Client: Which surface does this 64-residue minibinder cover on its target, proteasome assembly chaperone 4 from Apinae?

Target: MENQSEEMVKSQCDLKFHEFMAQIGDLSIVYHMIKMEDSLYVWVGNYNDNTMNDLSFAIKSPYEKEPVTTKIMGSIFNDCSSNLAKRLSKKLSMPVYISFNIFNLNNLSLLLIEKRLRDELNLHPDFLI

Starting binder: MYFVIFLRLIRKIKEGEATLEEIEELYEARDEINAEDPDSPFARFVELFMSELDDYIEEEEENQ

A model of the two together, with the target as the first chain:
């Protein structure tokens, strides 16, 4: 008799988790990526920060060329998460939620933070399946 | 709010490493969010994670 608990541990929980860190200048940035059944969530912030102060959503629309974005939490005047969600949703053809929990960044740091995320997604294409 | 801790609890439950107390802590946090405004976009966002986890937990309880 062989117990096959892996098959009984249910494929029902489809959440996939991927965490990584990057050093960008003097900033220690943590990424928490969660793949849900049909969508992606990414939290980006300082390594010692456990909060969420910002959340944006983007999804492609059959009626417009650019994805539609919505700010769920945080200031509408901070568009970092909305822009990243829009770009990723277009690239990945799926709904994307972004929490960008880092403030007062210069443009170079923003570009490097986004590039590092794109590089990680390219390294792990099976994560999105 | 300590959302990263919330995400870590969900991961721990999925990996079979959470205690009953930790599972209760997760649901208490969800209930606090819903108590403020269960129809808010944020509460609905939290339910995306909870709905997949609820199905997983119910199946594990039934297999016991």

Consultant: The site in question is a face of beta strands and their neighbouring loops. All structures and binding effects here are computed, not measured. Each round swaps binder residues in the baseline, the best design so far. The starting design has no reliable pose, so its contacts are unknown.

Client: Is the effect of R11->Y, in helix 1, on affinity positive, negative or null?

Consultant: Negative, by prediction. An aromatic ring replaces a positive charge, but without a trustworthy pose the cause stays open.

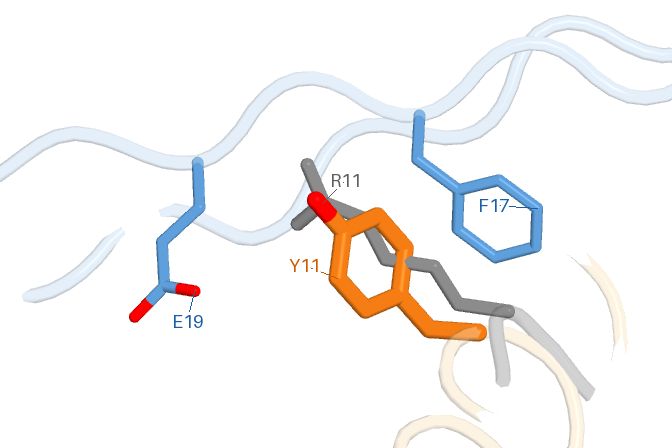
R11->Y near target F17 and E19, with the old side chain gray, the new one orange and target residues blue. The close-ups each come from a single predicted structure, whose polar contacts are dashed; the description keeps to bonds found in a majority of the models.

Client: Would F3->Y/F45->V, in helices 1 and 3, hurt the binder's grip?

Consultant: Yes, predicted binding weakens. One ring gains a hydroxyl and another is removed, with no settled contacts to implicate either.

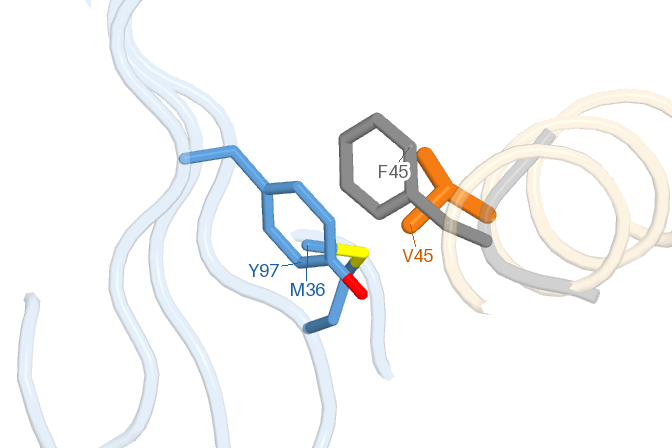
F45->V near target M36 and Y97, with the old binder laid onto the new pose.

Client: What does K14->R/L48->V, in the same helices, do to affinity?

Consultant: It lowers computed affinity. Both swaps keep their chemical class, and the uncertain placement offers no explanation.

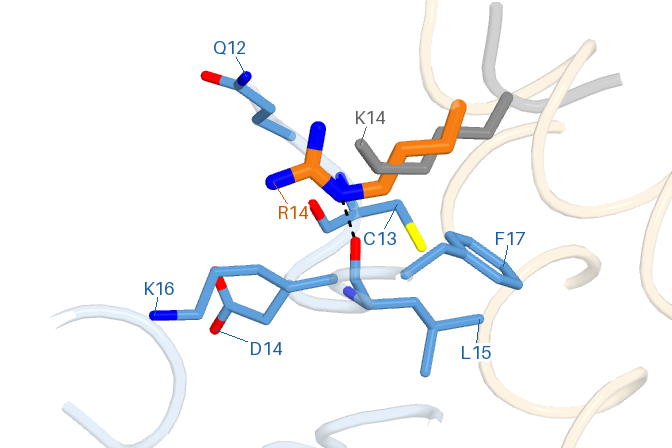
K14->R beside the target stretch from Q12 to F17.

Client: Is the helix 1 variant V4->A/I10->G a poorer binder than the baseline?

Consultant: Yes, as modelled, and still without a reliable pose. Both swaps remove hydrophobic bulk, and glycine may also loosen the helix.

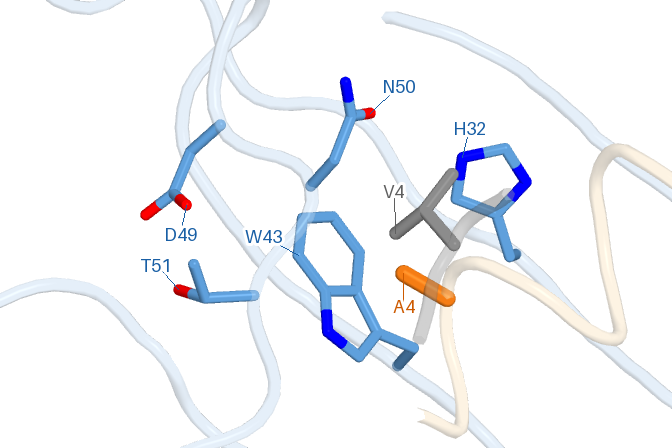
V4->A near target H32, W43 and N50.

Client: Does F3->L/I10->V reduce binding?

Consultant: Yes, it is expected to. Both side chains shrink while staying hydrophobic, but no dependable contacts show whether that matters.

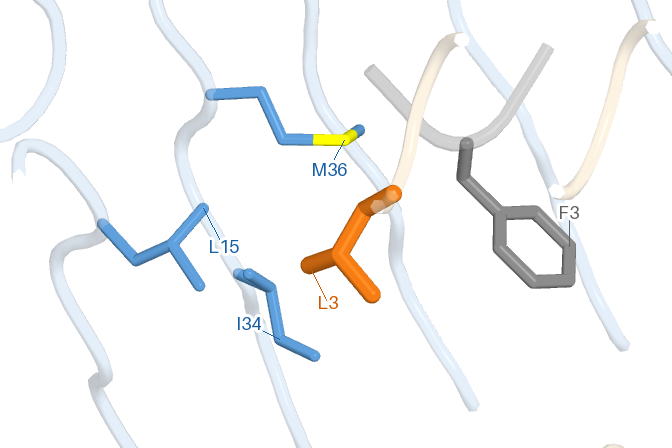
F3->L near target L15, I34 and M36, with the old binder laid onto the new pose.

Client: Is I10->S alone neutral?

Consultant: No, it is predicted to be detrimental. The pose remains unresolved, though position 10 may prefer hydrophobic bulk to a small polar group. The starting design stays the baseline.

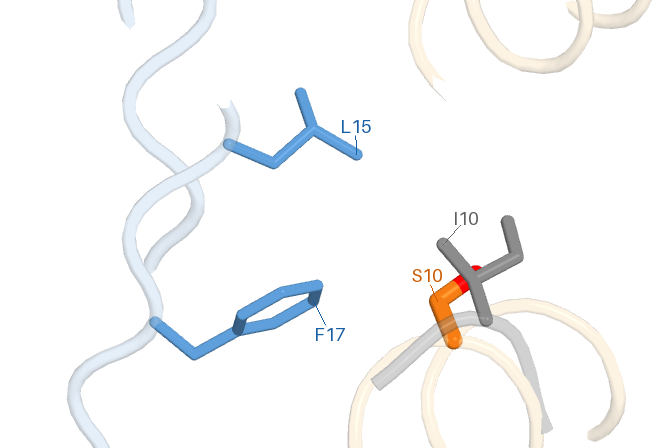
I10->S near target L15 and F17.

Client: Which way does Y2->E, in the loop before helix 1, move affinity?

Consultant: Upward, in the prediction, and E2 is carried forward. A credible pose appears, with E2 against target N50 and T51. Glutamate may suit this polar loop, and a negative charge can stabilize the start of a helix.

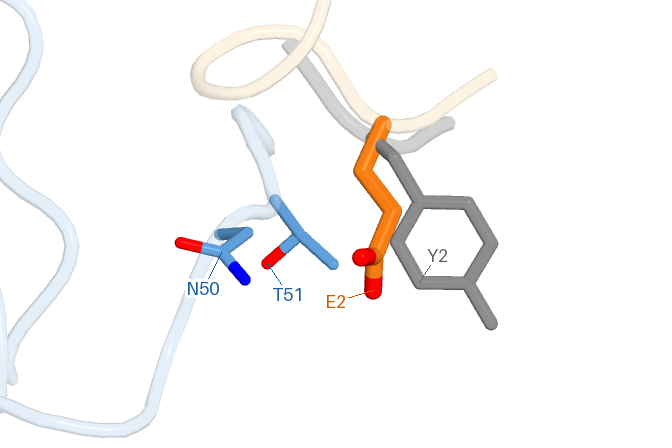
Y2->E beside target N50 and T51.

Client: I5 touches target N50, and F45 lies against target Y41, M52, L55 and Y97. Would I5->E/F45->M hurt the grip?

Consultant: No, modelled binding improves, and both join the baseline. E5 only grazes N50, while M45 keeps Y41, L55 and Y97. Binder P41 gains target M73, although binder E2, L7 and F42 lose target T51, Y41 and M52 respectively. Flexible methionine may fit this hydrophobic patch better, but neither swap can claim the gain alone.

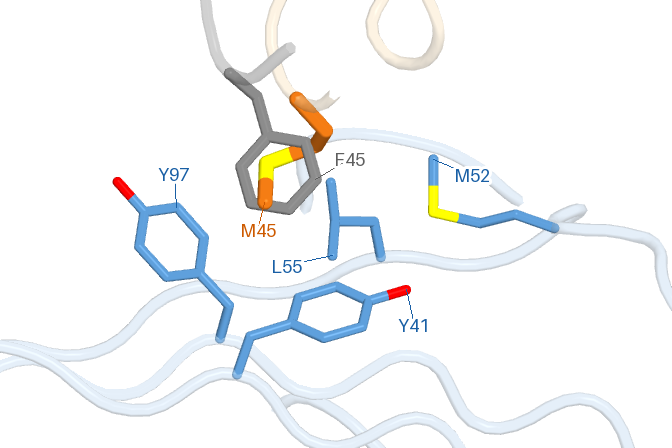
F45->M among target Y41, M52, L55 and Y97.

Client: E2 still rests on target N50. What does E2->D do?

Consultant: It lowers predicted affinity. D2 keeps N50, and binder F3 even gains target W43, so the contacts don't explain the loss.

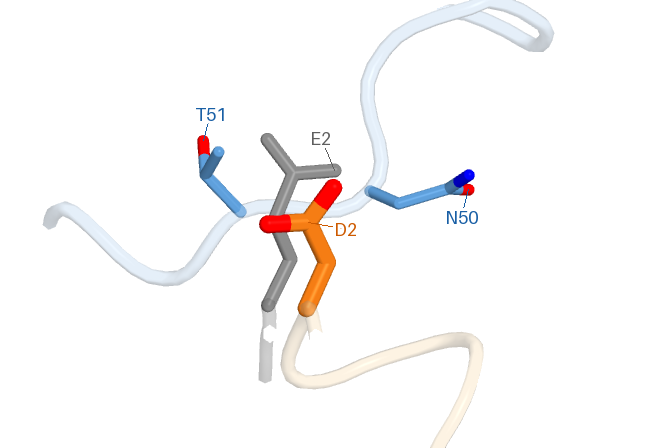
E2->D beside target N50 and T51.

Client: L7 sits on target I34, and E59 brushes target Q12. Is L7->Q/E59->H a poorer binder?

Consultant: Yes, far poorer by prediction, and the pose becomes unreliable. A polar amide against hydrophobic I34 is a plausible cause, though H59 could contribute.

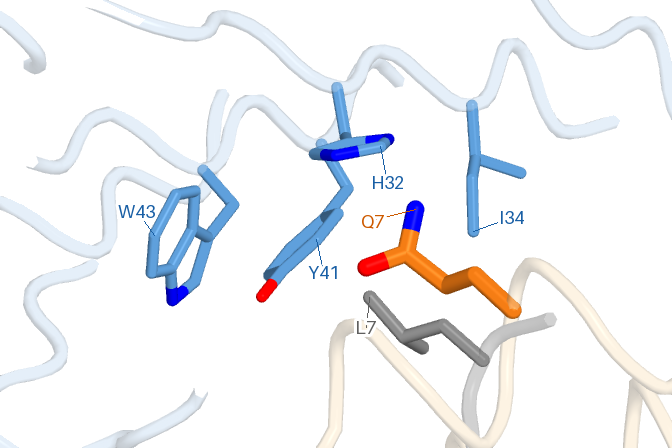
L7->Q near target H32, I34, Y41 and W43.

Client: R8 forms a salt bridge with target E19. Does R8->D reduce binding?

Consultant: Yes, computed binding falls. D8 puts a negative charge close to E19, probably turning attraction into repulsion.

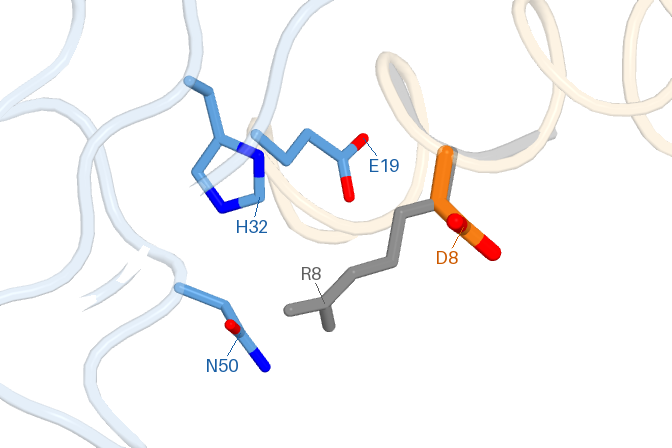
R8->D near target E19, H32 and N50.

Client: F3 contacts target Y41 and M52 and makes a backbone hydrogen bond with target N50, while N63 has no lasting contact. Is F3->L/N63->Q neutral?

Consultant: No, it is predicted to be highly detrimental, leaving no dependable pose. Leucine may not fill the ring's space. F3->L also features in an earlier loss, but never appears alone.

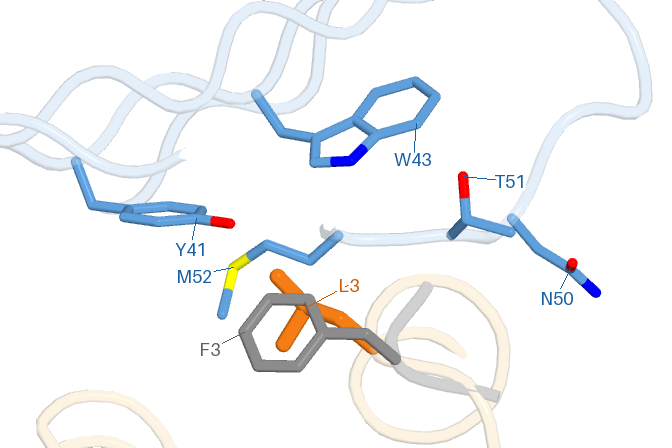
F3->L near target Y41, W43, N50 and M52.

Client: R11 lies on target F17 and forms a salt bridge with target E19. E52 touches target L15, close to the like charges of target D14 and E37. Is R11->A/E52->Y positive, negative or null?

Consultant: Strongly negative, as modelled, with the pose no longer credible. Alanine gives up arginine's reach and charge, but this pair alone cannot separate that from the tyrosine's effect.

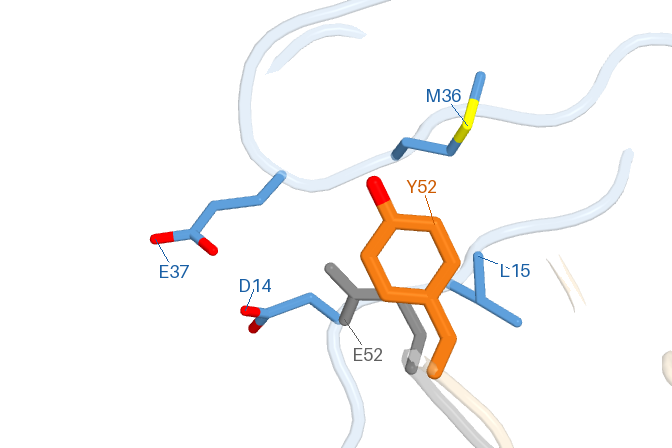
E52->Y near target D14, L15, M36 and E37, with the variant laid onto the earlier design's pose.

Client: The baseline still has E52 by those acidic residues, and E60 makes no steady target contact. Would E52->Y/E60->L hurt the grip?

Consultant: No, predicted binding improves greatly, and both are kept. Y52 packs against target D14, L15, M36 and E37, while L60 stays off the interface. Binder F3 gains target W43, and binder E5 settles against target N50. Tyrosine plausibly relieves repulsion and adds packing, though L60 may help indirectly. This also points to R11->A as the likelier problem in the previous round.

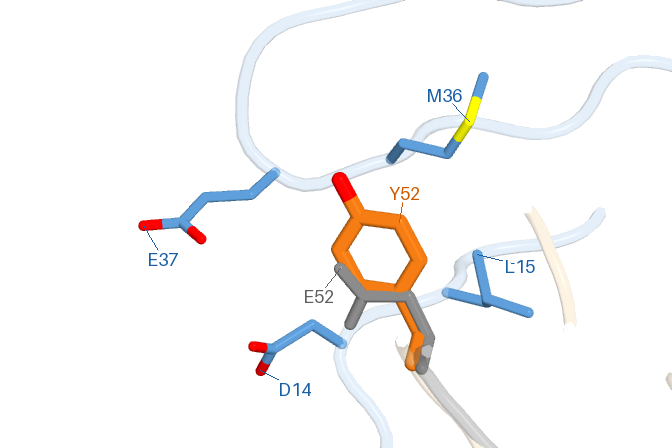
E52->Y among target D14, L15, M36 and E37.

Client: I10 touches target F17, and F49 covers target I34, M36 and Y41. What does I10->L/F49->T do?

Consultant: It sharply lowers expected affinity, and the placement turns uncertain. Small, polar threonine seems a poor match for that hydrophobic patch, but leucine's different branching could matter too.

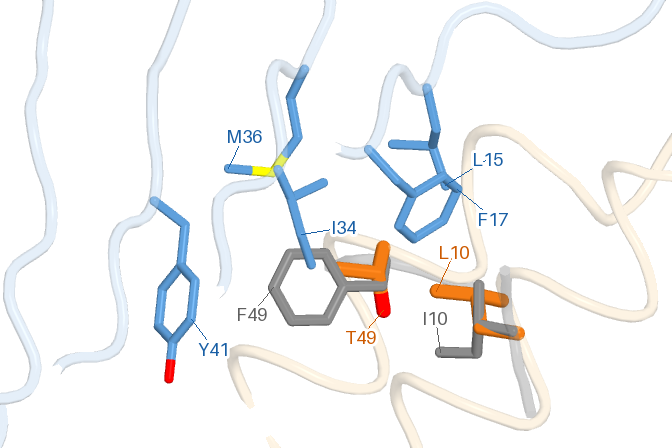
I10->L/F49->T near target L15, F17, I34, M36 and Y41.

Client: Is F49->M by itself, at that same patch, a poorer binder than the baseline?

Consultant: Yes, much poorer in the prediction. M49 keeps target Y41 but loses I34 and M36. Hydrophobicity alone appears insufficient here; the broad ring probably spans the patch as methionine cannot.

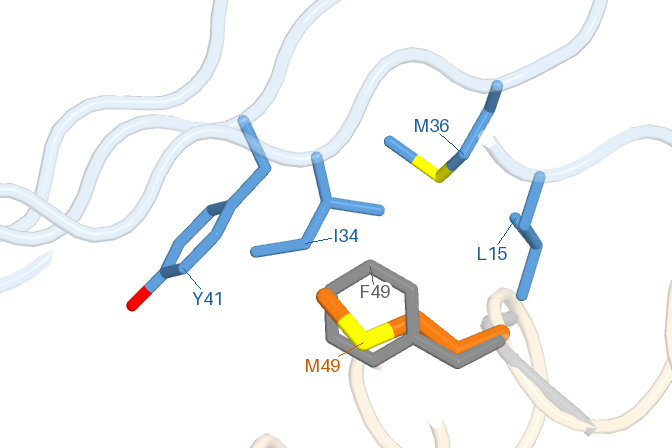
F49->M near target L15, I34, M36 and Y41.

Client: K14 touches target C13 and F17 and hydrogen-bonds to the backbone of target L15. Does K14->A reduce binding?

Consultant: No, predicted binding increases, and A14 enters the baseline. It keeps C13 and F17 without the hydrogen bond, and binder Y56 gains target S11 and Q12. A small side chain may let this target loop settle closer to helix 3.

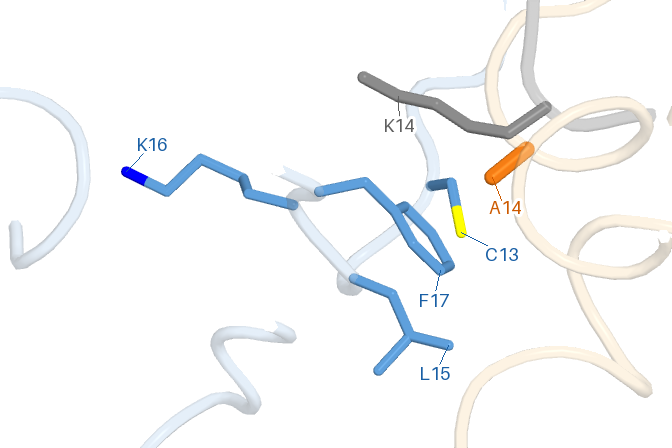
K14->A near target C13, L15 and F17.

Client: R8 now pairs with target E19, touches target H32 and hydrogen-bonds to target N50, while A14 sits on C13 and F17. Is R8->H/A14->F neutral?

Consultant: No, the modelled loss is large. H8 only skims E19 and H32, and F14 meets target D14, L15 and F17. Binder F49 gains target L15, and Y52 gains C13 and a hydrogen bond to the E37 backbone. However, binder L53 loses L15, and Y56 loses S11 and Q12. The lost salt bridge and crowding of the loop could each be responsible.

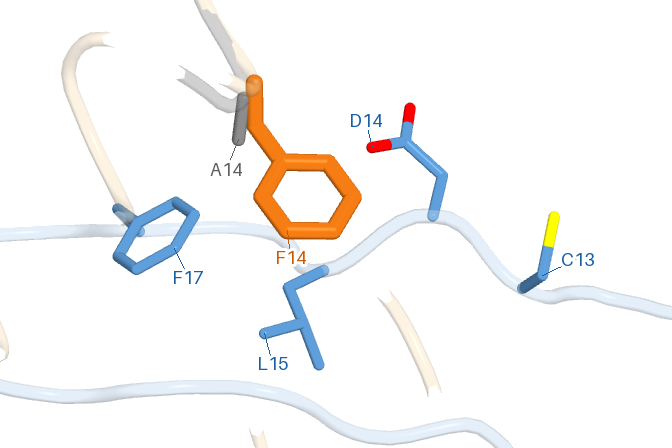
A14->F near target C13, D14, L15 and F17.

Client: E2 touches target N50, and R11 still holds target F17 and E19. Is E2->D/R11->K positive, negative or null?

Consultant: About null, by prediction, so the baseline stands. D2 keeps N50, and K11 keeps F17 but loses the salt bridge. That bridge may be dispensable if a long, positive side chain remains, although the paired swaps could mask each other.

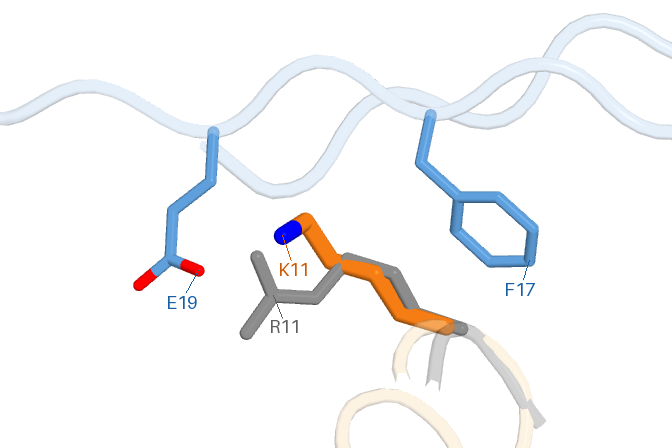
R11->K near target F17 and E19.

Client: Which design comes out best overall?

Consultant: The one carrying Y2->E/I5->E/K14->A/F45->M/E52->Y/E60->L. It has a confidently modelled interface and is predicted to bind far better than the start.

Final binder: MEFVEFLRLIRKIAEGEATLEEIEELYEARDEINAEDPDSPFARMVELFMSYLDDYIEELEENQ

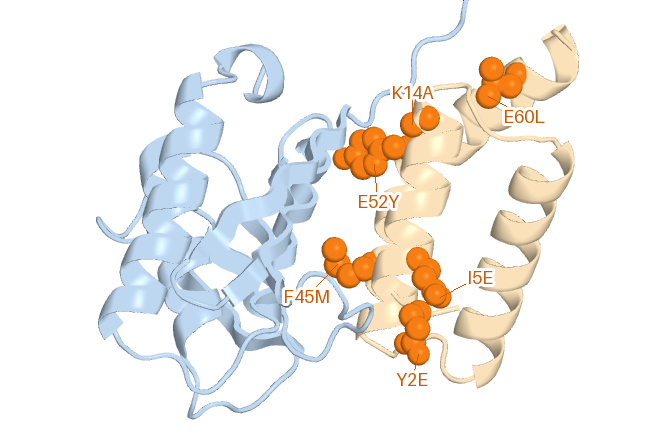
The whole final complex, with the target pale blue, the binder pale orange and side chains that differ from the start as orange spheres.

Client: So what does this target want from a binder?

Consultant: The predictions favor two helices laying hydrophobic side chains across the strands. In helix 3, the clearest case is aromatic F49 over target I34, M36 and Y41. Beside it, flexible M45 meets target Y41, M52, L55 and Y97, and uncharged Y52 covers target L15, M36 and E37, though both arrive in paired swaps.

In helix 1, they favor positive R8 opposite target E19, a long basic residue at 11 over target F17, and small A14 by the target's C13 loop. Hydrophobic F3, V4, L7 and I10 look worth keeping, on less direct evidence, with the backbones of F3 and V4 bonding to target N50. Just before them, glutamate is the preferred residue tried at position 2.

The predictions argue against acidic side chains facing target E19 and, less certainly, D14 and E37. They also discourage replacing the F49 ring, adding bulk at position 14, and putting polar groups on the hydrophobic face.